User: What surface does this nanobody cover on its target, formylmethanofuran dehydrogenase from Methanomicrobia?

Target sequence: MAGDEMRIVTFRDIFQSEAQEMGRYSQEYQDLSAVVRLDQLDMKRLGLKDGQRVAVEGDSGTVVVTARTSDESPHPGVALMPNSPWSNRLVPEETDESRIPEFKNLKGRIVATEEKVKPISELLEELKG

Starting nanobody: EVQLVESGGGLVQPGGSLRLSCAASGRTSSIGTMAWFRQAPGQEREFVAGIVLIVDYLLYADSVRGRFTNSRDNSKNTLYLQMNSLRAEDTAVYYCAATREVYISPRSLAKGEFYWGQGTLVTVSS

The two are predicted to dock like this:
Amino acid sequence: MAGDEMRIVTFRDIFQSEAQEMGRYSQEYQDLSAVVRLDQLDMKRLGLKDGQRVAVEGDSGTVVVTARTSDESPHPGVALMPNSPWSNRLVPEETDESRIPEFKNLKGRIVATEEKVKPISELLEELKG
Amino acid sequence: EVQLVESGGGLVQPGGSLRLSCAASGRTSSIGTMAWFRQAPGQEREFVAGIVLIVDYLLYADSVRGRFTNSRDNSKNTLYLQMNSLRAEDTAVYYCAATREVYISPRSLAKGEFYWGQGTLVTVSS
């Protein structure tokens, strides 16, 4: 398990944003949002296959998402996640003024899991204190 | 605010090379993605190449992949586009663009909102 820690950078996906506008509780929005894109070398190193459920375990929280292989550009050591209620589980509740960029740069471990991706309704319930 | 100034355009023969530069100034620490777009006369502006700065994640339109290379000088906030094996179809005004967002696909980049430079003309002609 050594070397499982990765940088996690969030991104905006226009199709995800369009799906959110049509229905943020929809399966389509969840399928586009609750994902982590991994470089092919990291998929091999972590023993993961495209479509596999993984837990992303950060300092501020853990979220289960689906792993997808990224093939546009090499990014070993960096996981890419859409901005979403799922990736927000990894973001600290309190962020100082230095978070000027619209994206996040986080750290976390990525491990295979049998747990299910939580629907957005369950995520919202867990935000209640 | 971010300001972008392109340079390096000119006239070049088919098969030739040219390097464009884009100098960024202002609130450059907030930039997530920089990109080159181009617009030929009578055509819609189209994405050419991009880079996600924090990870050096490179994006290229299919029409330029293998011929054009993005790179940058981190110490000078300058984005470069090395254009090799130029073709007549590459003739266009080339624009530098920057956004606070991170985009990892050409389709999302093509629909993004950007700060824009003034453009630099590239003419590929015999």

Reply: It covers a hydrophobic patch formed by the target's Val9, Phe11, Val78 and Leu80, along with the surrounding loops and helical Ile14 and Phe15. Charged target residues, including Arg7, Arg12, Glu72 and Glu102, lie around it. The binder's CDR2 and CDR3 loops supply most contacts. Numbering runs sequentially along each chain, without an antibody scheme. All structures and binding changes here come from computation, not from laboratory measurement.

User: What do the CDR3 replacements Ile104Phe and Ser108Ala do? Ile104 rests on target Phe11 and Leu80, while Ser108 touches target Ile14 and hydrogen-bonds to its backbone.

Reply: They are predicted to weaken binding greatly, leaving no reliable placement for the nanobody. Phenylalanine may crowd the patch, and alanine lacks serine's hydroxyl; either could be responsible.

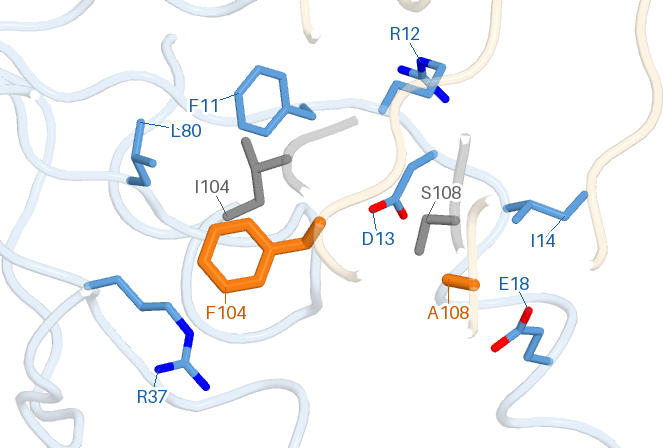
Ile104Phe and Ser108Ala near target Phe11, Ile14 and Leu80, with old side chains gray, new ones orange and target residues blue. In every panel, a dashed line is a polar contact in that particular model; the text counts only contacts that most of the models share.

User: How about Arg27Gly and Ser29Val in CDR1? Arg27 has no consistent partner, and Ser29 only grazes target Pro101.

Reply: This design is predicted to be neutral. Neither new residue holds a contact, suggesting that these positions contribute little. The starting nanobody remains the current lead.

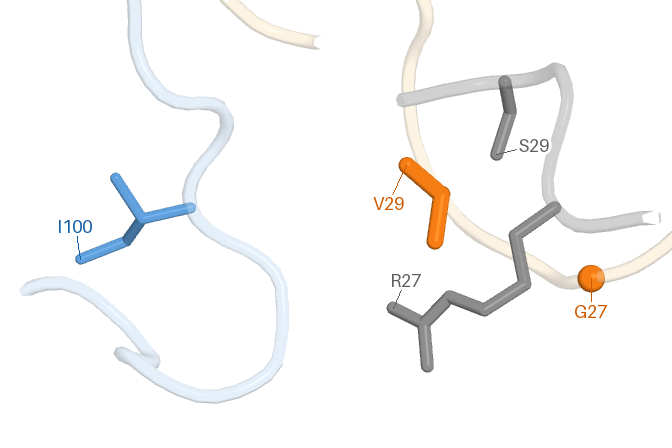
Arg27Gly and Ser29Val, with target Ile100.

User: What about Tyr57Asp in CDR2 with Arg100Phe, Tyr103Arg and Pro106Leu in CDR3? Tyr57 lies against target Glu72, Ser73, His75 and Leu80. Arg100 forms a salt bridge with target Glu102, Tyr103 leans on target Arg12, and Pro106 brushes target Glu72.

Reply: The calculation strongly disfavors them and yields no trustworthy complex. Swapping two aromatic rings for charges that match their target neighbors could cause repulsion, though no single replacement can be blamed.

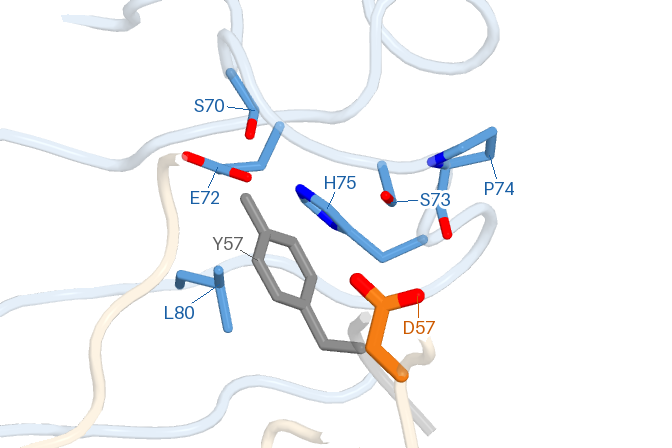
Tyr57Asp beside target Glu72, Ser73, His75 and Leu80.

User: And Arg100Tyr with Lys111Val? These CDR3 positions meet target Glu102 and Ile14, respectively.

Reply: They are expected to hurt. Val111 still touches Ile14, and Tyr100 makes a backbone hydrogen bond with target Lys104, but the salt bridge is gone. Binder Glu101 and Val102 also lose contact with target Glu102 and Phe103, so a loosening along that edge may contribute.

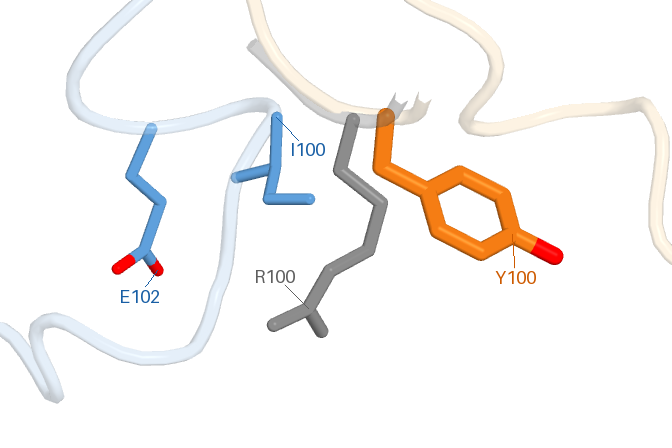
Arg100Tyr near target Ile100 and Glu102.

User: Consider Leu58Arg in CDR2 with Val102Phe, Arg107Met and Ser108Ile in CDR3. Leu58 makes a backbone hydrogen bond with target Ser73. Val102 touches target Phe11 and Phe103 and bonds backbone to backbone with target Arg12. Arg107 lies on target Phe15, and Ser108 on Ile14.

Reply: A large loss of binding is predicted, with the binding position left uncertain. Extra bulk at 102 or 108 might push CDR3 away from its backbone partners, but the four effects cannot be separated.

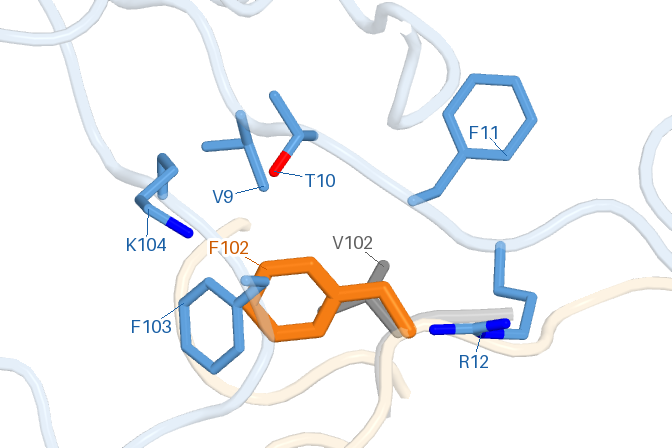
Val102Phe, laid onto the earlier design's pose, near target Phe11, Arg12 and Phe103.

User: What happens with Tyr57His, Leu58Asn, Tyr103Asp and Ser108Asn? The first two old residues meet the target loop around Ser73, and the others meet target Arg12 and Ile14.

Reply: This combination is predicted to be highly deleterious, and no dependable arrangement emerges. Aspartate could in principle pair with Arg12, but losing so much aromatic and aliphatic surface may outweigh any such attraction.

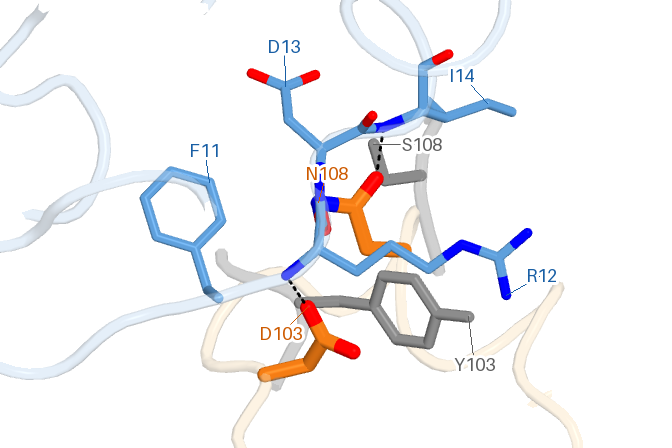
Ser108Asn and Tyr103Asp near target Arg12, Asp13 and Ile14.

User: Suppose Ile104Phe is paired with Ser108Glu, changing the residues on target Phe11 and Leu80 and on target Ile14?

Reply: That is predicted to impair binding severely, without a credible docked structure. Glutamate would bring negative charge near target Asp13. Both designs containing Phe104 fare badly, but both also remove Ser108, so the cause stays open.

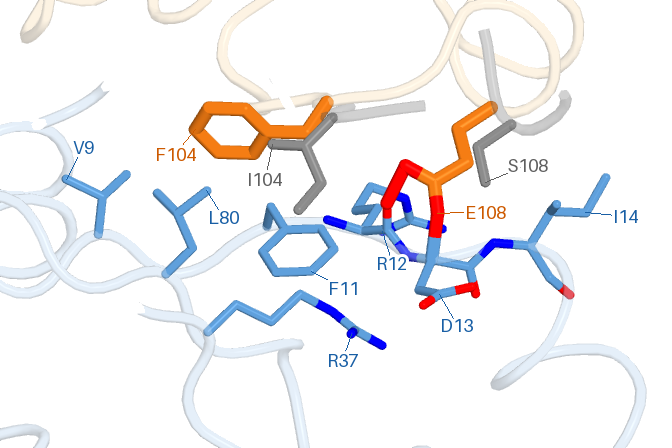
Ile104Phe and Ser108Glu near target Phe11, Asp13, Ile14 and Leu80.

User: What of Val55Ile and Asp56Ser in CDR2? Val55 sits on target Val78, and Asp56 just reaches target Ser73.

Reply: They are predicted to strengthen binding, and this design becomes the current lead. Ile55 and Ser56 keep the same partners, so the contacts don't explain the gain. Isoleucine may fill the space by Val78 better, or shedding a negative charge may suit this acidic target.

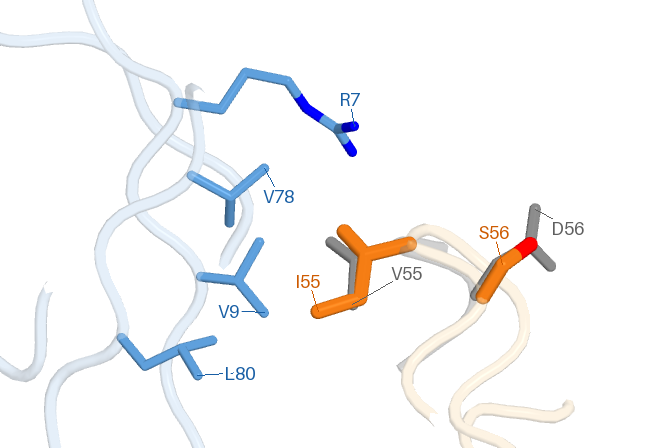
Val55Ile and Asp56Ser near target Val9, Val78 and Leu80.

User: On that lead, what do Tyr57Phe, Leu58Phe, Arg100Glu and Ser108Phe do? Tyr57 and Leu58 hold the target's Ser73 loop, Arg100 pairs with target Glu102, and Ser108 here hydrogen-bonds to target Asp13 as well as Ile14.

Reply: They are expected to hurt badly, and the model cannot place the nanobody with confidence. A ring at 108 would forfeit serine's side-chain hydrogen bonding and might not fit, although the other replacements could matter too.

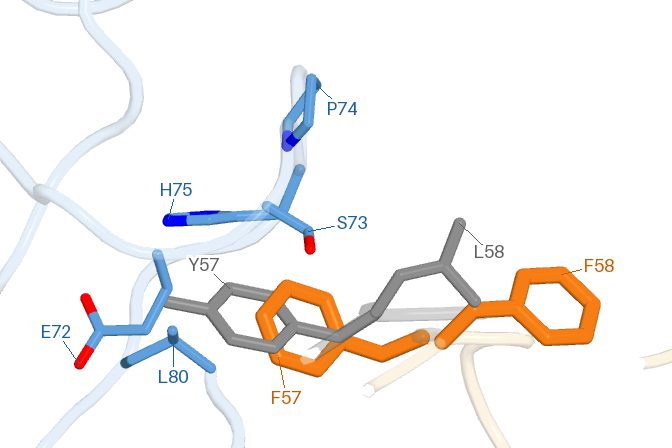
Tyr57Phe and Leu58Phe beside target Glu72, Ser73, Pro74 and His75.

User: How do Gly32Leu in CDR1 and Pro106Phe in CDR3 fare? The old residues only skim target Phe103 and Glu72, respectively.

Reply: The pair is disfavored by the calculation. Leu32 reaches target Lys104, Phe106 finds no lasting partner, and binder Lys111 gains a salt bridge with target Glu18. However, binder Ile54 and Arg100 stop packing against target Phe103 and Glu102, so the added bulk may shift the loops.

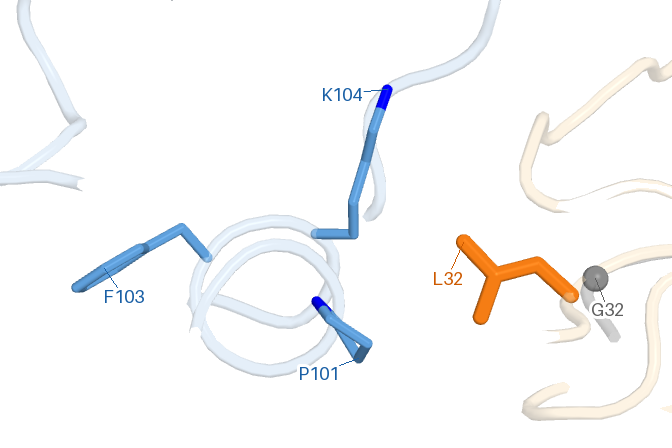
Gly32Leu near target Pro101, Phe103 and Lys104.

User: And Ile54Tyr with Ile55Leu in CDR2? Ile54 nestles against target Val9 and Phe103, and Ile55 against Val78.

Reply: Weaker binding is predicted. Leu55 touches both Val9 and Val78, but Tyr54 gives up the old packing and merely grazes target Arg7 and Lys104. The ring may fit poorly, gaining little in exchange.

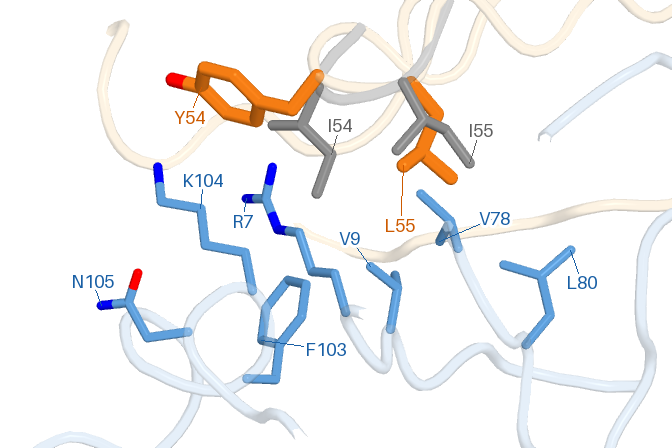
Ile54Tyr and Ile55Leu near target Arg7, Val9, Val78 and Phe103.

User: What about Ile55Arg and Leu58Gly, at the contacts with target Val78 and Ser73?

Reply: They are predicted to be very deleterious, and the complex is no longer well defined. Arginine would put a positive charge on a hydrophobic spot near target Arg7, while glycine could make the hydrogen-bonding backbone too flexible.

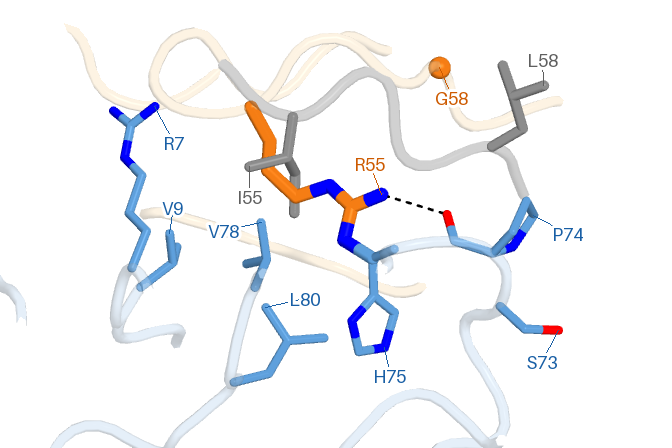
Ile55Arg and Leu58Gly near target Arg7, Ser73 and Val78.

User: Take Leu59Trp in CDR2 and Arg100Met. Leu59 touches target Glu72, and Arg100 pairs with target Glu102.

Reply: Binding is predicted to weaken sharply. Neither new residue keeps a stable contact. Binder Tyr57 also leaves target Leu80, and binder Glu101 loses its salt bridge with target Arg12, suggesting a disturbance across both loops.

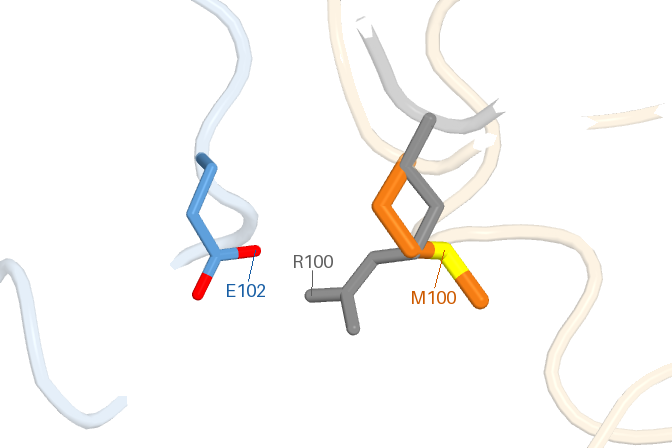
Arg100Met near target Glu102.

User: What follows from Ile54Glu, Arg100Glu, Ser105Asp and Pro106Ser? Ile54 lies on target Val9 and Phe103, and Arg100 on Glu102. In CDR3, Ser105 has no regular partner and Pro106 brushes target Glu72.

Reply: Together they are predicted to improve binding, and all four join the current lead. Glu54 forms a salt bridge with target Arg7, a plausible but unisolated source of the gain. Glu100 and Ser106 make no persistent contacts, and Asp105 sits near the like-charged target Asp13. Packing on target Glu102 and Phe103 fades, so that edge appears dispensable here, and losing it may not fully explain the earlier setbacks.

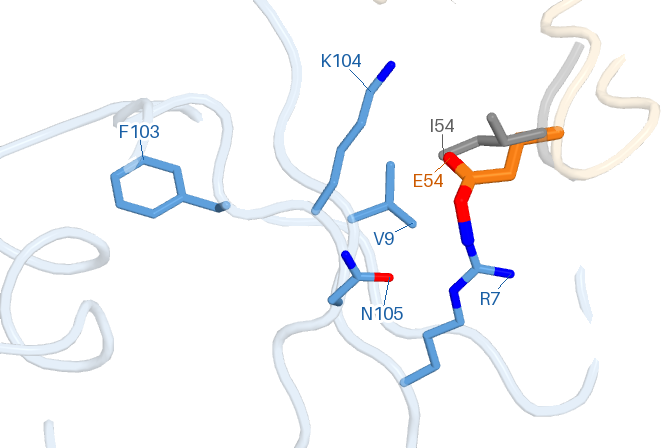
Ile54Glu near target Arg7, Val9 and Phe103.

User: How about Leu53Val in CDR2 with Lys111Arg? Leu53 makes no sustained contact, while Lys111 rests on target Ile14.

Reply: The predicted effect is neutral, so the current lead stands. Val53 also lacks a partner, while Arg111 keeps Ile14 and adds a salt bridge with target Glu18. Water may compete with that pairing and limit its value.

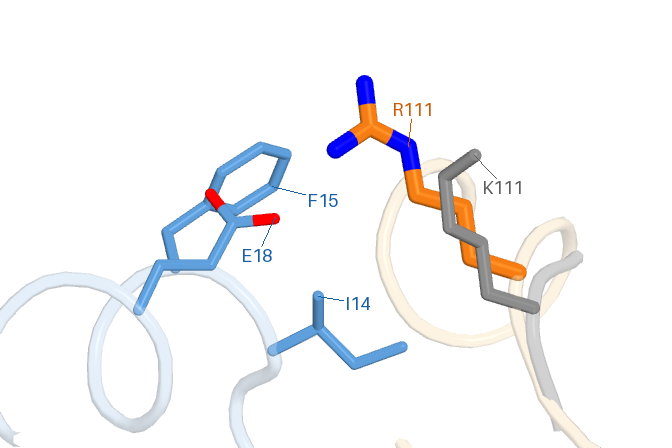
Lys111Arg near target Ile14, Phe15 and Glu18.

User: And Glu101Asp with Tyr103Ala in CDR3? Both old residues lie against target Arg12, with Glu101 forming a salt bridge.

Reply: This design is predicted to impair binding. Asp101 preserves the bridge but sits near negative target Glu102, and Ala103 hardly reaches Arg12. Losing the ring against arginine is a likely cost, possibly compounded by repulsion.

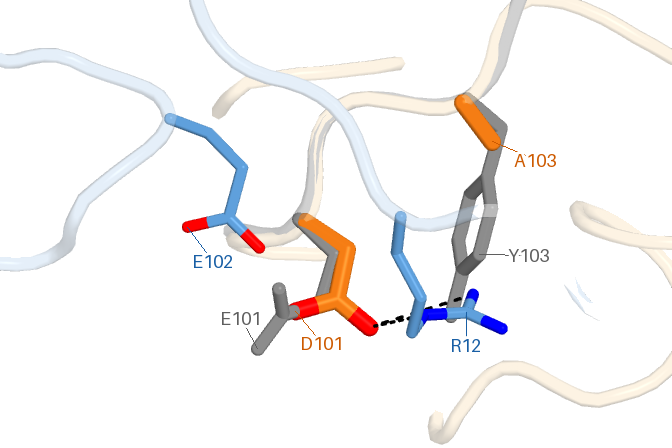
Glu101Asp and Tyr103Ala near target Arg12 and Glu102.

User: What if Leu53Val and Lys111Arg come with Ser56Gly and Ala110Gln? Leu53 and CDR3's Ala110 have no firm contacts, Ser56 skims target Ser73, and Lys111 touches target Ile14.

Reply: Essentially no change in binding is expected, and none is carried forward. Arg111 again bridges to target Glu18, Gly56 still skims Ser73, and Val53 and Gln110 stay unengaged. These peripheral positions seem fairly tolerant.

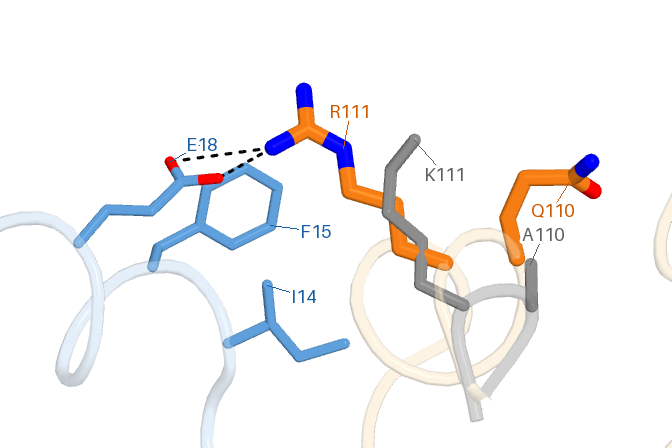
Lys111Arg and Ala110Gln near target Ile14, Phe15 and Glu18.

User: What do Glu101Ser and Ser108Arg do? Glu101 pairs with target Arg12, and Ser108 hydrogen-bonds to the backbone of target Ile14.

Reply: The calculation disfavors them heavily. Ser101 only grazes target Arg12 and Glu102, while Arg108 touches Ile14 without the hydrogen bond. Removing two polar anchors probably outweighs any relief from binder Asp105 no longer sitting near target Asp13.

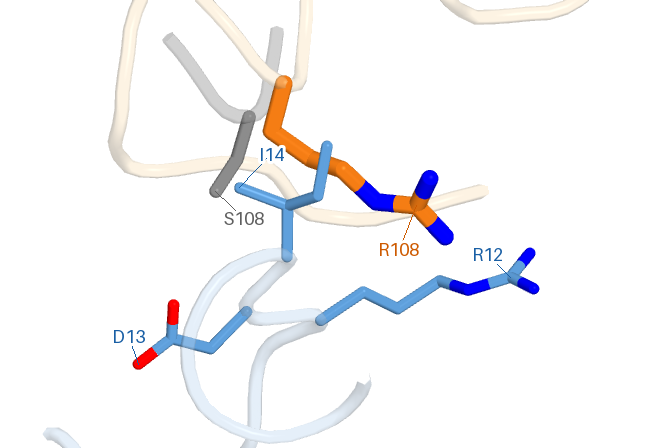
Ser108Arg near target Arg12, Asp13 and Ile14.

User: Which design is best overall?

Reply: It is the one carrying Ile54Glu, Val55Ile, Asp56Ser, Arg100Glu, Ser105Asp and Pro106Ser. It is predicted to bind better than the starting nanobody, with a confidently modelled interface.

Its sequence: EVQLVESGGGLVQPGGSLRLSCAASGRTSSIGTMAWFRQAPGQEREFVAGIVLEISYLLYADSVRGRFTNSRDNSKNTLYLQMNSLRAEDTAVYYCAATEEVYIDSRSLAKGEFYWGQGTLVTVSS

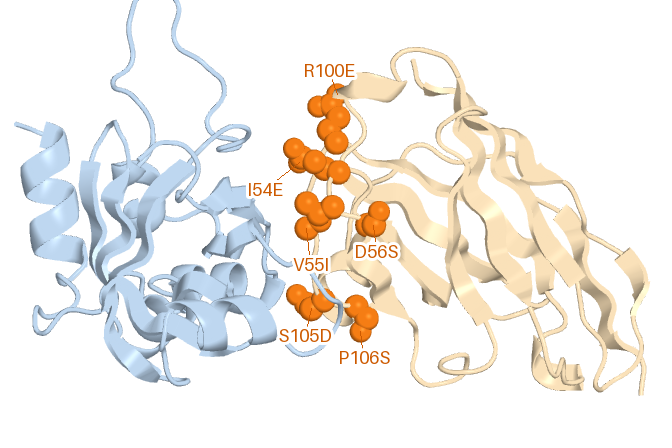
The whole final complex, with the target pale blue, the binder pale orange and side chains that differ from the start as orange spheres.

User: So what does this target want from a binder?

Reply: The predictions favor moderately sized aliphatic side chains on its hydrophobic patch: binder Ile55 on target Val78, Val102 on Phe11, and Ile104 on Phe11 and Leu80. They also favor acidic partners for the target's arginines, with binder Glu54 at Arg7 and Glu101 at Arg12, where the ring of Tyr103 adds packing.

On one flank, the binder's Tyr57, Leu58, Leu59 and framework Arg65 hold the target loop around Glu72 and Ser73. On the other, its small, hydrogen-bonding Ser108 meets target Ile14, supported by the long side chains of Arg107 and Lys111 on target Phe15 and Ile14.

The calculations argue against adding bulk or charge over the hydrophobic patch, stripping the partners of target Arg12, or replacing binder Tyr57, Leu58 or Ser108. An extra salt bridge to target Glu18 brings no predicted gain. Because the replacements all come in groups, these preferences are inferences rather than effects established one residue at a time.